Substitutions in a minibinder against SarZ

The starting design was an 86-residue minibinder that laid its third and fourth helices against a largely helical surface of SarZ, an HTH-type transcriptional regulator from Alteromonadaceae. All structures and outcomes described here were computed, and none was measured.

Target sequence: MQLNDMLAYKVAMLASDLSGSLAREYEAYQLTMPEWRVMATLGACLEGSQSKYKTAKEIAHATRLDKVQVSRAIERLNKNGVVKKRLSKKDKRSSLIALSKEGKAMYEQIIPRVVEWQNKRLENITDDEYRVFLKVIEALTP

Starting design: SGVLSAAGVKAEVLSIGKRVQEADDIEPLLEELKQLMKDNKKKANLIIRTIYKEVMKVQAELGSSNPAASKLVSVFVKLNQWLRKN

This is the structural model for those sequences.
């Protein structure tokens, strides 16, 4: 079996290629991948009735980033005025994080680009192929 | 007109863009767009691409903090989410 025939290698190369291509959509905004994932998690709260505030633990869970990565990303975003923090009254050891007004504006510039990037990746893939692909990803995800 | 074209679809979508900017509630317009998109995948793709271009134009002209730009972004995101489910 050649390396290119191994499932784990194929998935790793696809993930690397997709992540690298997606990064071009937010790099112009001086964002790292962890910073973008934090922003996207908070920005998704704007779409529904959910609280616009999340704890660092909730963000880490949603982004699949470790606590150190999330903490550093939040601190850089806060320093740049992209997120705001307040202390949780329920748990004094955690902060509540939300997009600032400026962070919401930046997210709203980036998210249509990200969605269109995905549309472009899928343009030659049928709806049935995509549905099956997502089903396989779910079956392979612990 | 007895001839429907890509230019005709773009004009229809641009009219919808103005309606989004003026609407207090986008839900009736979202339902109208979903109905237009159900019947023809080629038309659906053209509508999505045209709305994307309108988002870019309105953000450049009015700024991304502008409520009209924000409403167009919401419409674009919600329509794409709906398409992925259907």
């Amino acid at each position: 079996m050649q390396l290119n025939d191994m499932l784990a290698y194929k998935v790793a190369m696809l993930a690397s290629d997709l992540s690298g291509s997606l990064a071009r959509e937010y790099e112009a905004y001086q964002l790292t991948m962890p910073e973008w994932r934090v922003m996207a998690t908070l920005g998704a709260c704007l779409e529904g009735s959910q609280s616009k505030y999340k704890t660092a633990k909730e963000i880490a869970h949603a982004t699949r980033l470790d606590k150190v990565q999330v903490s550093r990303a939040i601190e850089r975003l806060n320093k740049n005025g992209v997120v705001k923090k307040r202390l949780s009254k329920k748990d004094k050891r955690s902060s509540l994080i939300a997009l600032s007004k400026e962070g919401k504006a930046m997210y709203e510039q980036i998210i249509p680009r990200v969605v269109e990037w995905q549309n472009k990746r899928l343009e030659n893939i049928t709806d049935d192929e995509y549905r099956v692909f997502l089903k396989v990803i779910e079956a392979l995800t612990p | 007109s007895g001839v429907l074209s890509a230019a005709g679809v773009k004009a229809e979508v641009l009219s919808i863009g103005k309606r989004v900017q003026e609407a207090d509630d986008i839900e009736p317009l979202l339902e109208e767009l979903k109905q237009l998109m159900k019947d023809n995948k080629k038309k659906a793709n053209l509508i999505i691409r045209t709305i994307y271009k309108e988002v870019m134009k309105v953000q450049a002209e009015l700024g991304s903090s502008n409520p009209a730009a924000s409403k167009l972004v919401s419409v674009f995101v919600k329509l794409n989410q709906w398409l992925r489910k259907n």

Binder residues Tyr52, Val55, Met56, Val73 and Phe76 gathered around target Pro112, with Val77 resting on target Ile111. At one end of this patch, binder Gln59, Ser64 and Ser70 formed hydrogen bonds along the target stretch from Ala105 to Glu108. At the other, binder Asn80 and Arg84 hydrogen-bonded to target Asn119, and Lys41 formed a salt bridge with target Asp127. Each variant carried substitutions in the binder and was compared with the template, meaning the best design up to that point.

Relative to the starting design, p.Gln59Arg with p.Arg84Phe was predicted to strongly disfavor complex formation. Gln59 had bonded to the backbone of target Glu108, and Arg84 to target Asn119. The variant could not be placed reliably, perhaps because polar contacts at both ends of the patch were disturbed together.

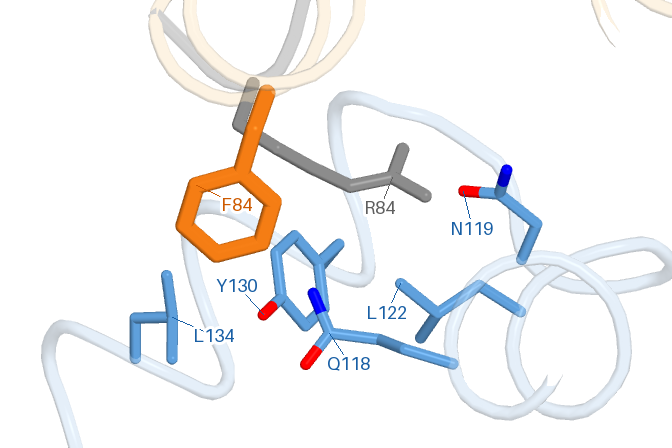
p.Arg84Phe laid onto the template's pose near target Asn119, Leu122 and Tyr130, with the old side chain gray, the new one orange and target residues blue. Throughout, dashed lines are the polar contacts of just the one model drawn; the text counts only contacts that most of the models share.

The variant carrying p.Tyr52His and p.Val77Tyr showed a large loss in predicted affinity. Tyr52 had covered target Pro112 and Glu116, while Val77 met target Ile111. No dependable arrangement emerged, so a smaller ring at 52 and crowding at 77 both remained possible causes.

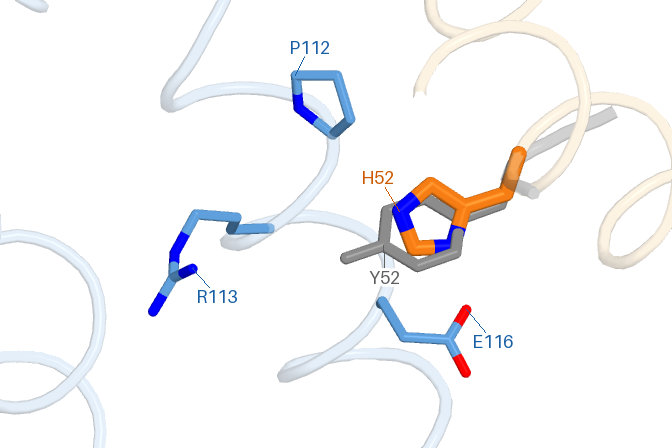
p.Tyr52His beside target Pro112, Arg113 and Glu116.

Modelled binding by the variant with p.Ala44Ser and p.Met56Gln resembled that of the template, which was retained. Neither residue at 44 engaged the target steadily, and Gln56 gave up the contact methionine had made with target Pro112. The binder's Lys41 salt bridge and Ser64 hydrogen bond also disappeared, suggesting that these contacts were dispensable here.

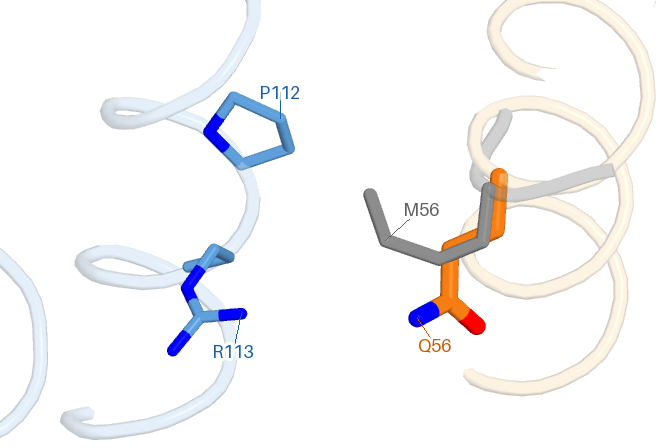
p.Met56Gln beside target Pro112 and Arg113.

Together, p.Ser70Trp and p.Phe76Leu were computed to make complex formation much less favorable. Ser70 had hydrogen-bonded to target Glu108, and Phe76 had lain against target Pro112 and Val115. The variant had no convincing placement. Replacing a small hydroxyl with a bulky ring, or a broad aromatic face with leucine, could each have spoiled the fit.

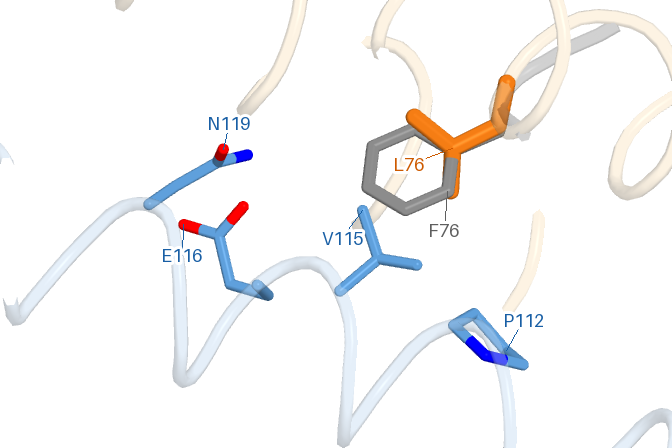
p.Phe76Leu laid onto the template's pose near target Pro112 and Val115.

Combining p.Tyr52Val with p.Gln59His brought a steep drop in expected affinity. Both sites lay on helix 3, with Tyr52 over target Pro112 and Gln59 against target Glu108 and Gln109. The new contacts were uncertain, but valine lacks tyrosine's reach, and histidine may not reproduce glutamine's hydrogen bond to the target backbone.

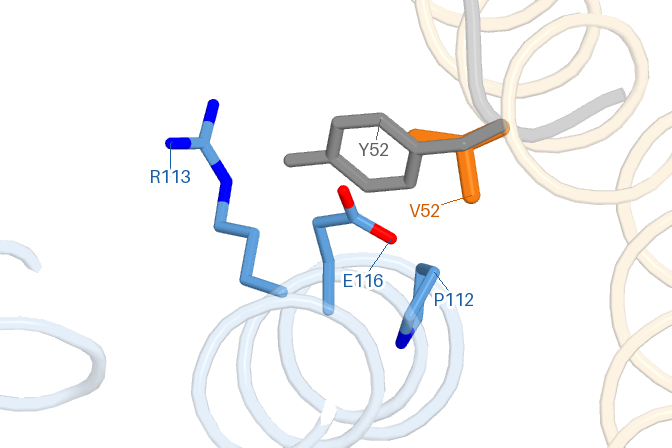
p.Tyr52Val laid onto the template's pose near target Pro112 and Glu116.

With p.Val73His and p.Ser74His, predicted binding trailed far behind that of the template. Val73 had fitted against target Glu108 and Pro112, whereas Ser74 only grazed target Glu47. A larger, polar ring at the central position 73 seemed the likelier problem, although the complex was poorly defined and neither change was tested alone.

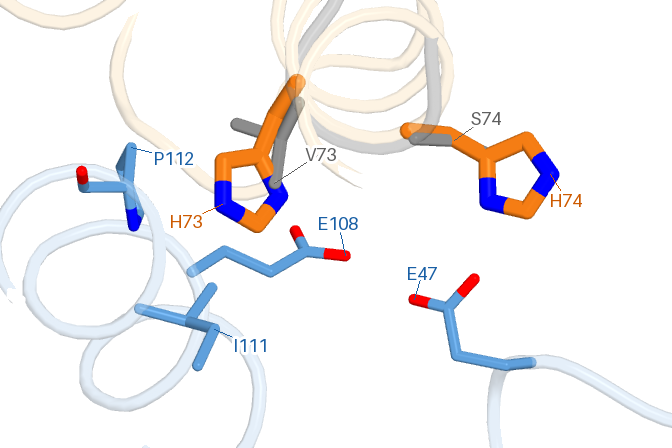
p.Val73His and p.Ser74His laid onto the template's pose near target Glu47, Glu108 and Pro112.

Relative to the template, p.Tyr52Asn with p.Ser70Arg was predicted to hinder complex formation severely. Asparagine removed the ring that had covered target Pro112. Arginine might in principle have paired with target Glu108, serine's former partner, but no trustworthy structure emerged to support this, and it may have been too long for the site.

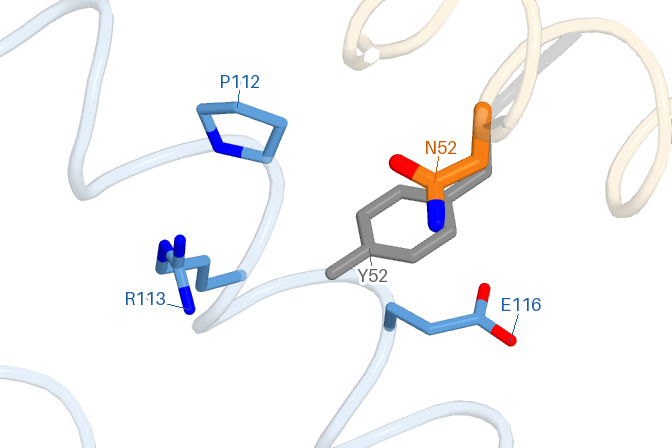
p.Tyr52Asn laid onto the template's pose near target Pro112 and Glu116.

The p.Arg49Pro and p.Phe76His variant suffered a large loss in computed affinity. Its position on the target was unresolved. Arg49 had only brushed target Glu116, but proline could have distorted helix 3, while histidine put a polar ring where Phe76 had met the nonpolar target residues Pro112 and Val115.

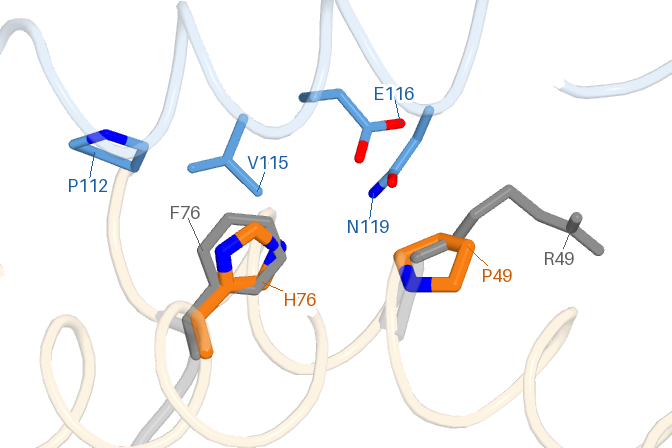
p.Phe76His and p.Arg49Pro laid onto the template's pose near target Pro112, Val115 and Glu116.

Modelled binding by the p.Phe76Val variant fell far short of the template's. This substitution alone was enough to leave the binder without a reliable placement. Valine is hydrophobic too, so the position probably needed the size and flat face of phenylalanine to span target Pro112 and Val115.

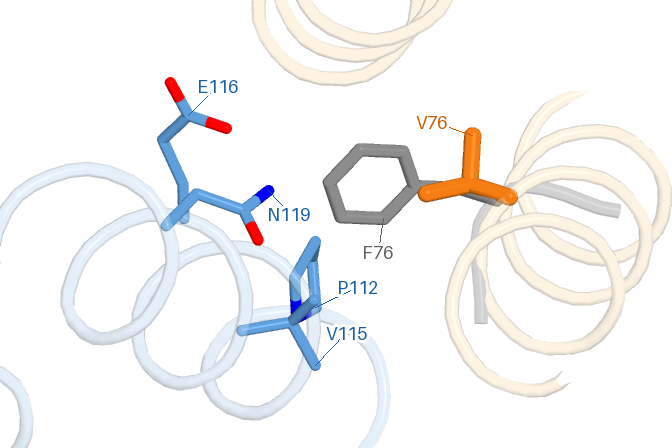
p.Phe76Val laid onto the template's pose near target Pro112 and Val115.

The pair p.Ile48Met and p.Arg84Phe was predicted to disfavor complex formation. Met48, like isoleucine, hardly reached target Asn119. Phe84 settled against target Leu122 and Tyr130 but gave up arginine's hydrogen bond to Asn119, and the binder also lost its Asn80 hydrogen bond and Lys41 salt bridge. The new packing apparently did not repay those polar losses.

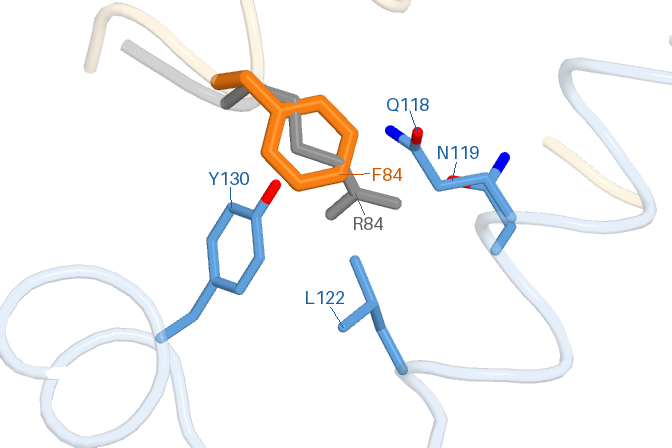
p.Arg84Phe among target Gln118, Asn119, Leu122 and Tyr130.

The variant with p.Ser65Gly and p.Leu83Arg gained predicted affinity and became the template. The contacts did not explain why: loop position 65 still only skimmed target Ala105, and neither residue at 83 had a steady partner. Glycine may have eased the loop's turn, or arginine may have suited the acidic target surface nearby.

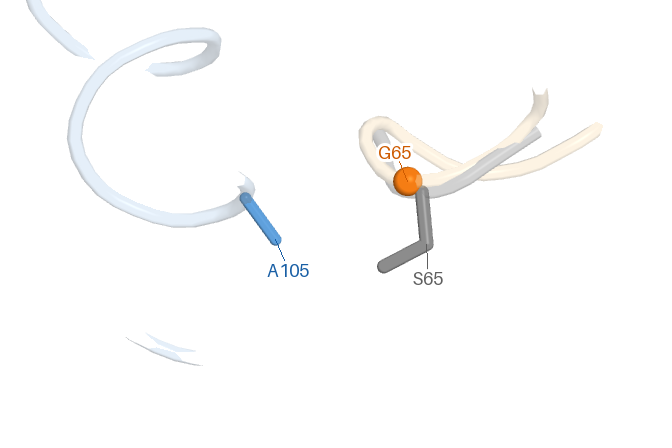
p.Ser65Gly beside target Ala105.

With p.Ser70Tyr and p.Arg83Gln, expected binding lagged far behind that of the new template. Ser70 had bonded to target Glu108, while Arg83 had held no steady contact. The resulting geometry was uncertain. Every bulky replacement of Ser70 had accompanied a large loss, which suggested limited room, though each came with a second substitution.

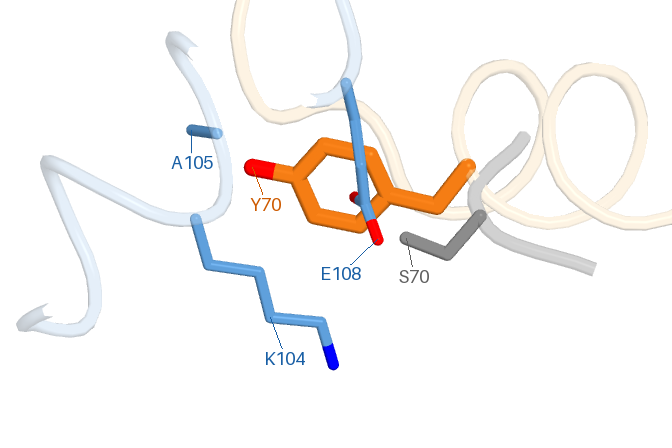
p.Ser70Tyr beside target Lys104, Ala105 and Glu108.

Relative to the template, p.Ala44Arg with p.Gln81Ala was computed to favor complex formation, and both were carried forward. Arg44 reached from helix 3 to form a salt bridge with target Asp127, where alanine had offered nothing. Position 81 had no lasting contact before or after. The charge pair was the plausible source of the gain, although it was not isolated.

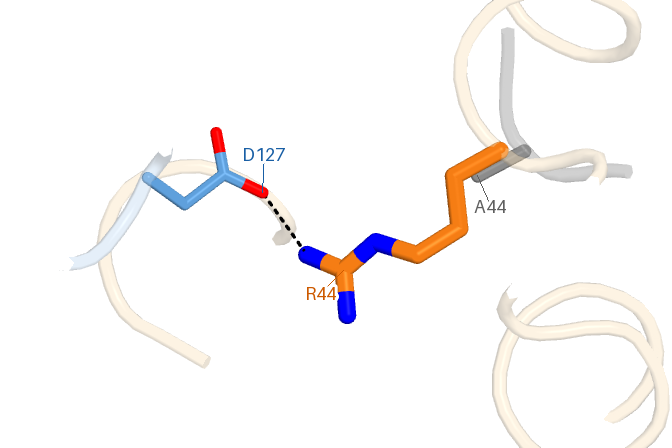
p.Ala44Arg beside target Asp127.

Introducing p.Val77Arg and p.Arg83Lys caused a large loss in modelled affinity. In the template, Val77 lay against target Ile111, and Arg83 by now hydrogen-bonded to target Asn119. The variant found no well-defined position. A long, charged side chain probably fitted poorly at the hydrophobic site, and lysine may not have preserved arginine's bond.

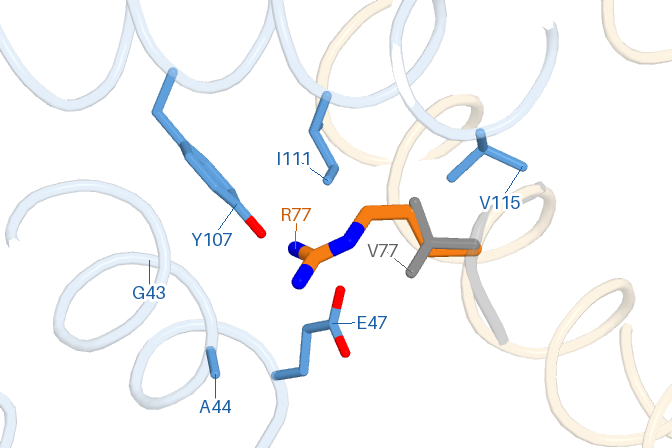
p.Val77Arg laid onto the template's pose near target Glu47, Tyr107, Ile111 and Val115.

Predicted binding by the p.Arg44Asn and p.Gly65Arg variant was far weaker than the template's. Asn44 lost the salt bridge to target Asp127. Arg65 gained contact with target Ala105 but brought its positive charge close to target Lys101. Lost attraction and added repulsion may both have contributed.

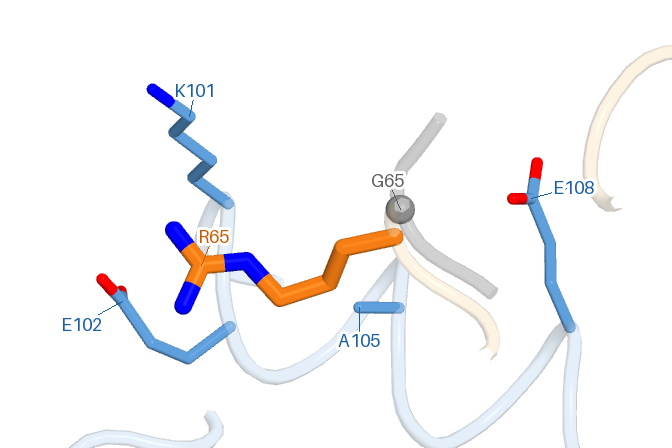
p.Gly65Arg beside target Lys101, Glu102 and Ala105.

Relative to the template, p.Tyr52Lys with p.Lys85Trp was predicted to strongly disfavor complex formation. Tyr52 had rested on target Pro112 and Glu116, whereas Lys85, at the end of helix 4, made only glancing contact with target Arg131. The variant's own contacts could not be established. Loss of the tyrosine ring was the likelier cause, since every replacement at 52 had accompanied a large loss, though none was made alone.

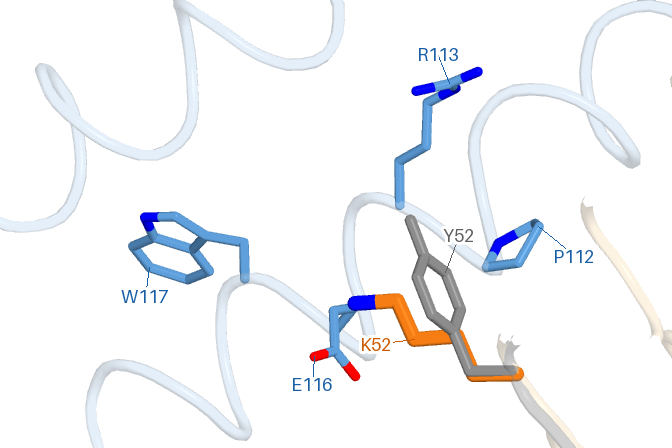
p.Tyr52Lys laid onto the template's pose near target Pro112, Glu116 and Trp117.

The variant with p.Arg49Asp and p.Ser64Met showed essentially no change in computed affinity, and neither substitution was kept. In the binder's loop, Met64 exchanged serine's hydrogen bond for wider packing across target Ala105, Met106 and Gln109, and binder Gln59 also gained contact with that glutamine. However, Asp49 placed a negative charge near target Glu116, where arginine had made no steady contact, and the binder's Arg44 salt bridge disappeared. Gains and losses may have cancelled.

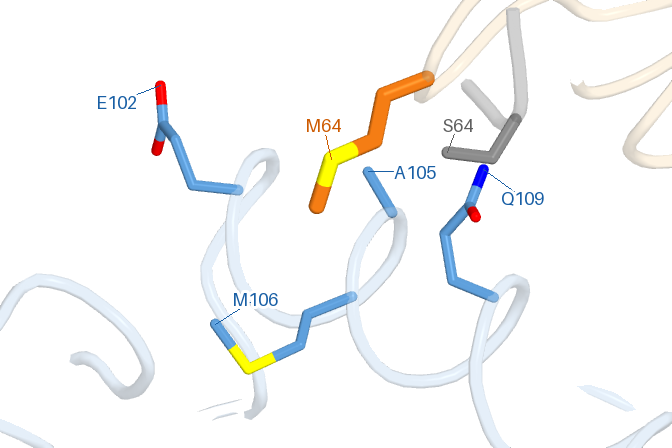
p.Ser64Met beside target Ala105, Met106 and Gln109.

Predicted binding by the p.Ile48Gln variant surpassed that of the template, which it replaced. Isoleucine had scarcely reached target Asn119 from helix 3, but glutamine hydrogen-bonded to it, suggesting that an amide suited this polar site. Binder Asn45 also gained a hydrogen bond to the backbone of target Glu123, and binder Arg83 traded its bond to Asn119 for a salt bridge with target Asp127.

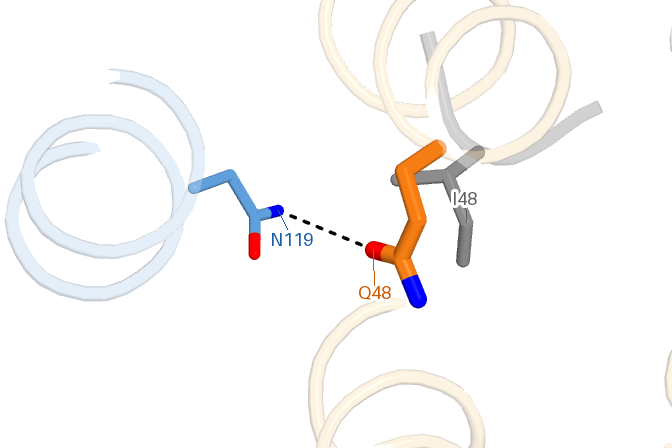
p.Ile48Gln beside target Asn119.

Relative to this template, p.Phe76Trp was computed to disfavor complex formation and was not kept. Tryptophan preserved phenylalanine's contacts with target Pro112 and Val115 and added Glu116, so the contacts did not explain the loss. The larger ring may have fitted less comfortably, although it cost less than valine had.

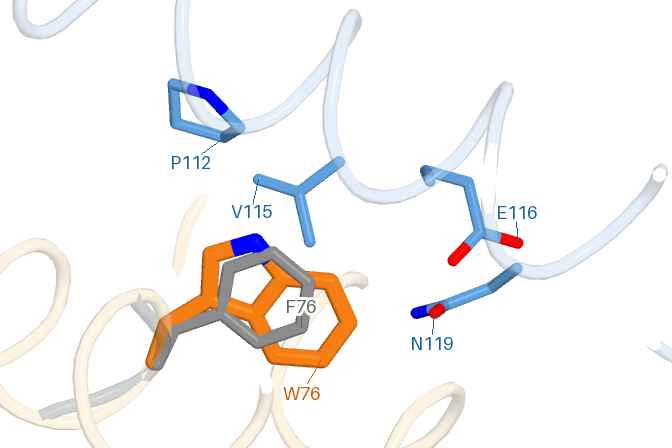
p.Phe76Trp beside target Pro112, Val115 and Glu116.

The best design overall carried p.Ala44Arg, p.Ile48Gln, p.Ser65Gly, p.Gln81Ala and p.Leu83Arg. It was predicted to bind far better than the starting design, with a confidently modelled interface.

Final design: SGVLSAAGVKAEVLSIGKRVQEADDIEPLLEELKQLMKDNKKKRNLIQRTIYKEVMKVQAELGSGNPAASKLVSVFVKLNAWRRKN

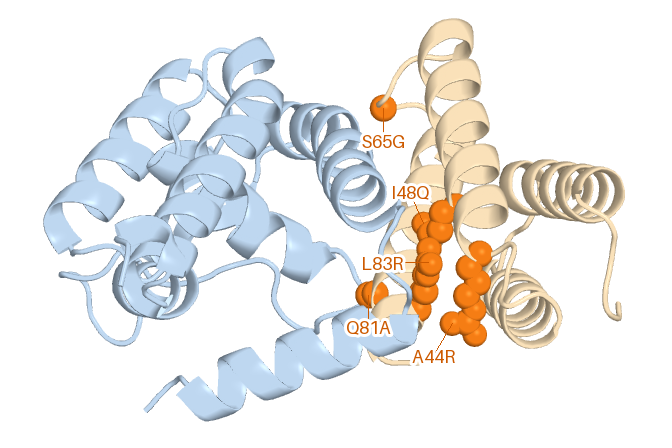
The final complex, with the target pale blue, the binder pale orange and the side chains that differ from the start as orange spheres.

The predictions favored a closely fitted core over target Ile111, Pro112 and Val115, with binder Tyr52 and Phe76 supplying aromatic faces and Val55, Val73 and Val77 supplying small hydrophobic side chains. At one edge, they favored keeping binder Gln59 and a small Ser70 to hydrogen-bond with target Glu108. At the other, they favored hydrogen bonds from binder Gln48 and Arg84 to target Asn119, and arginines at 44, 83 and 84 around target Asp127. They argued against a smaller or larger side chain at 76, where single substitutions gave the clearest evidence. Paired substitutions also suggested avoiding loss of the tyrosine at 52, bulk at 70, 73 or 77, and a positive charge at 65 near target Lys101.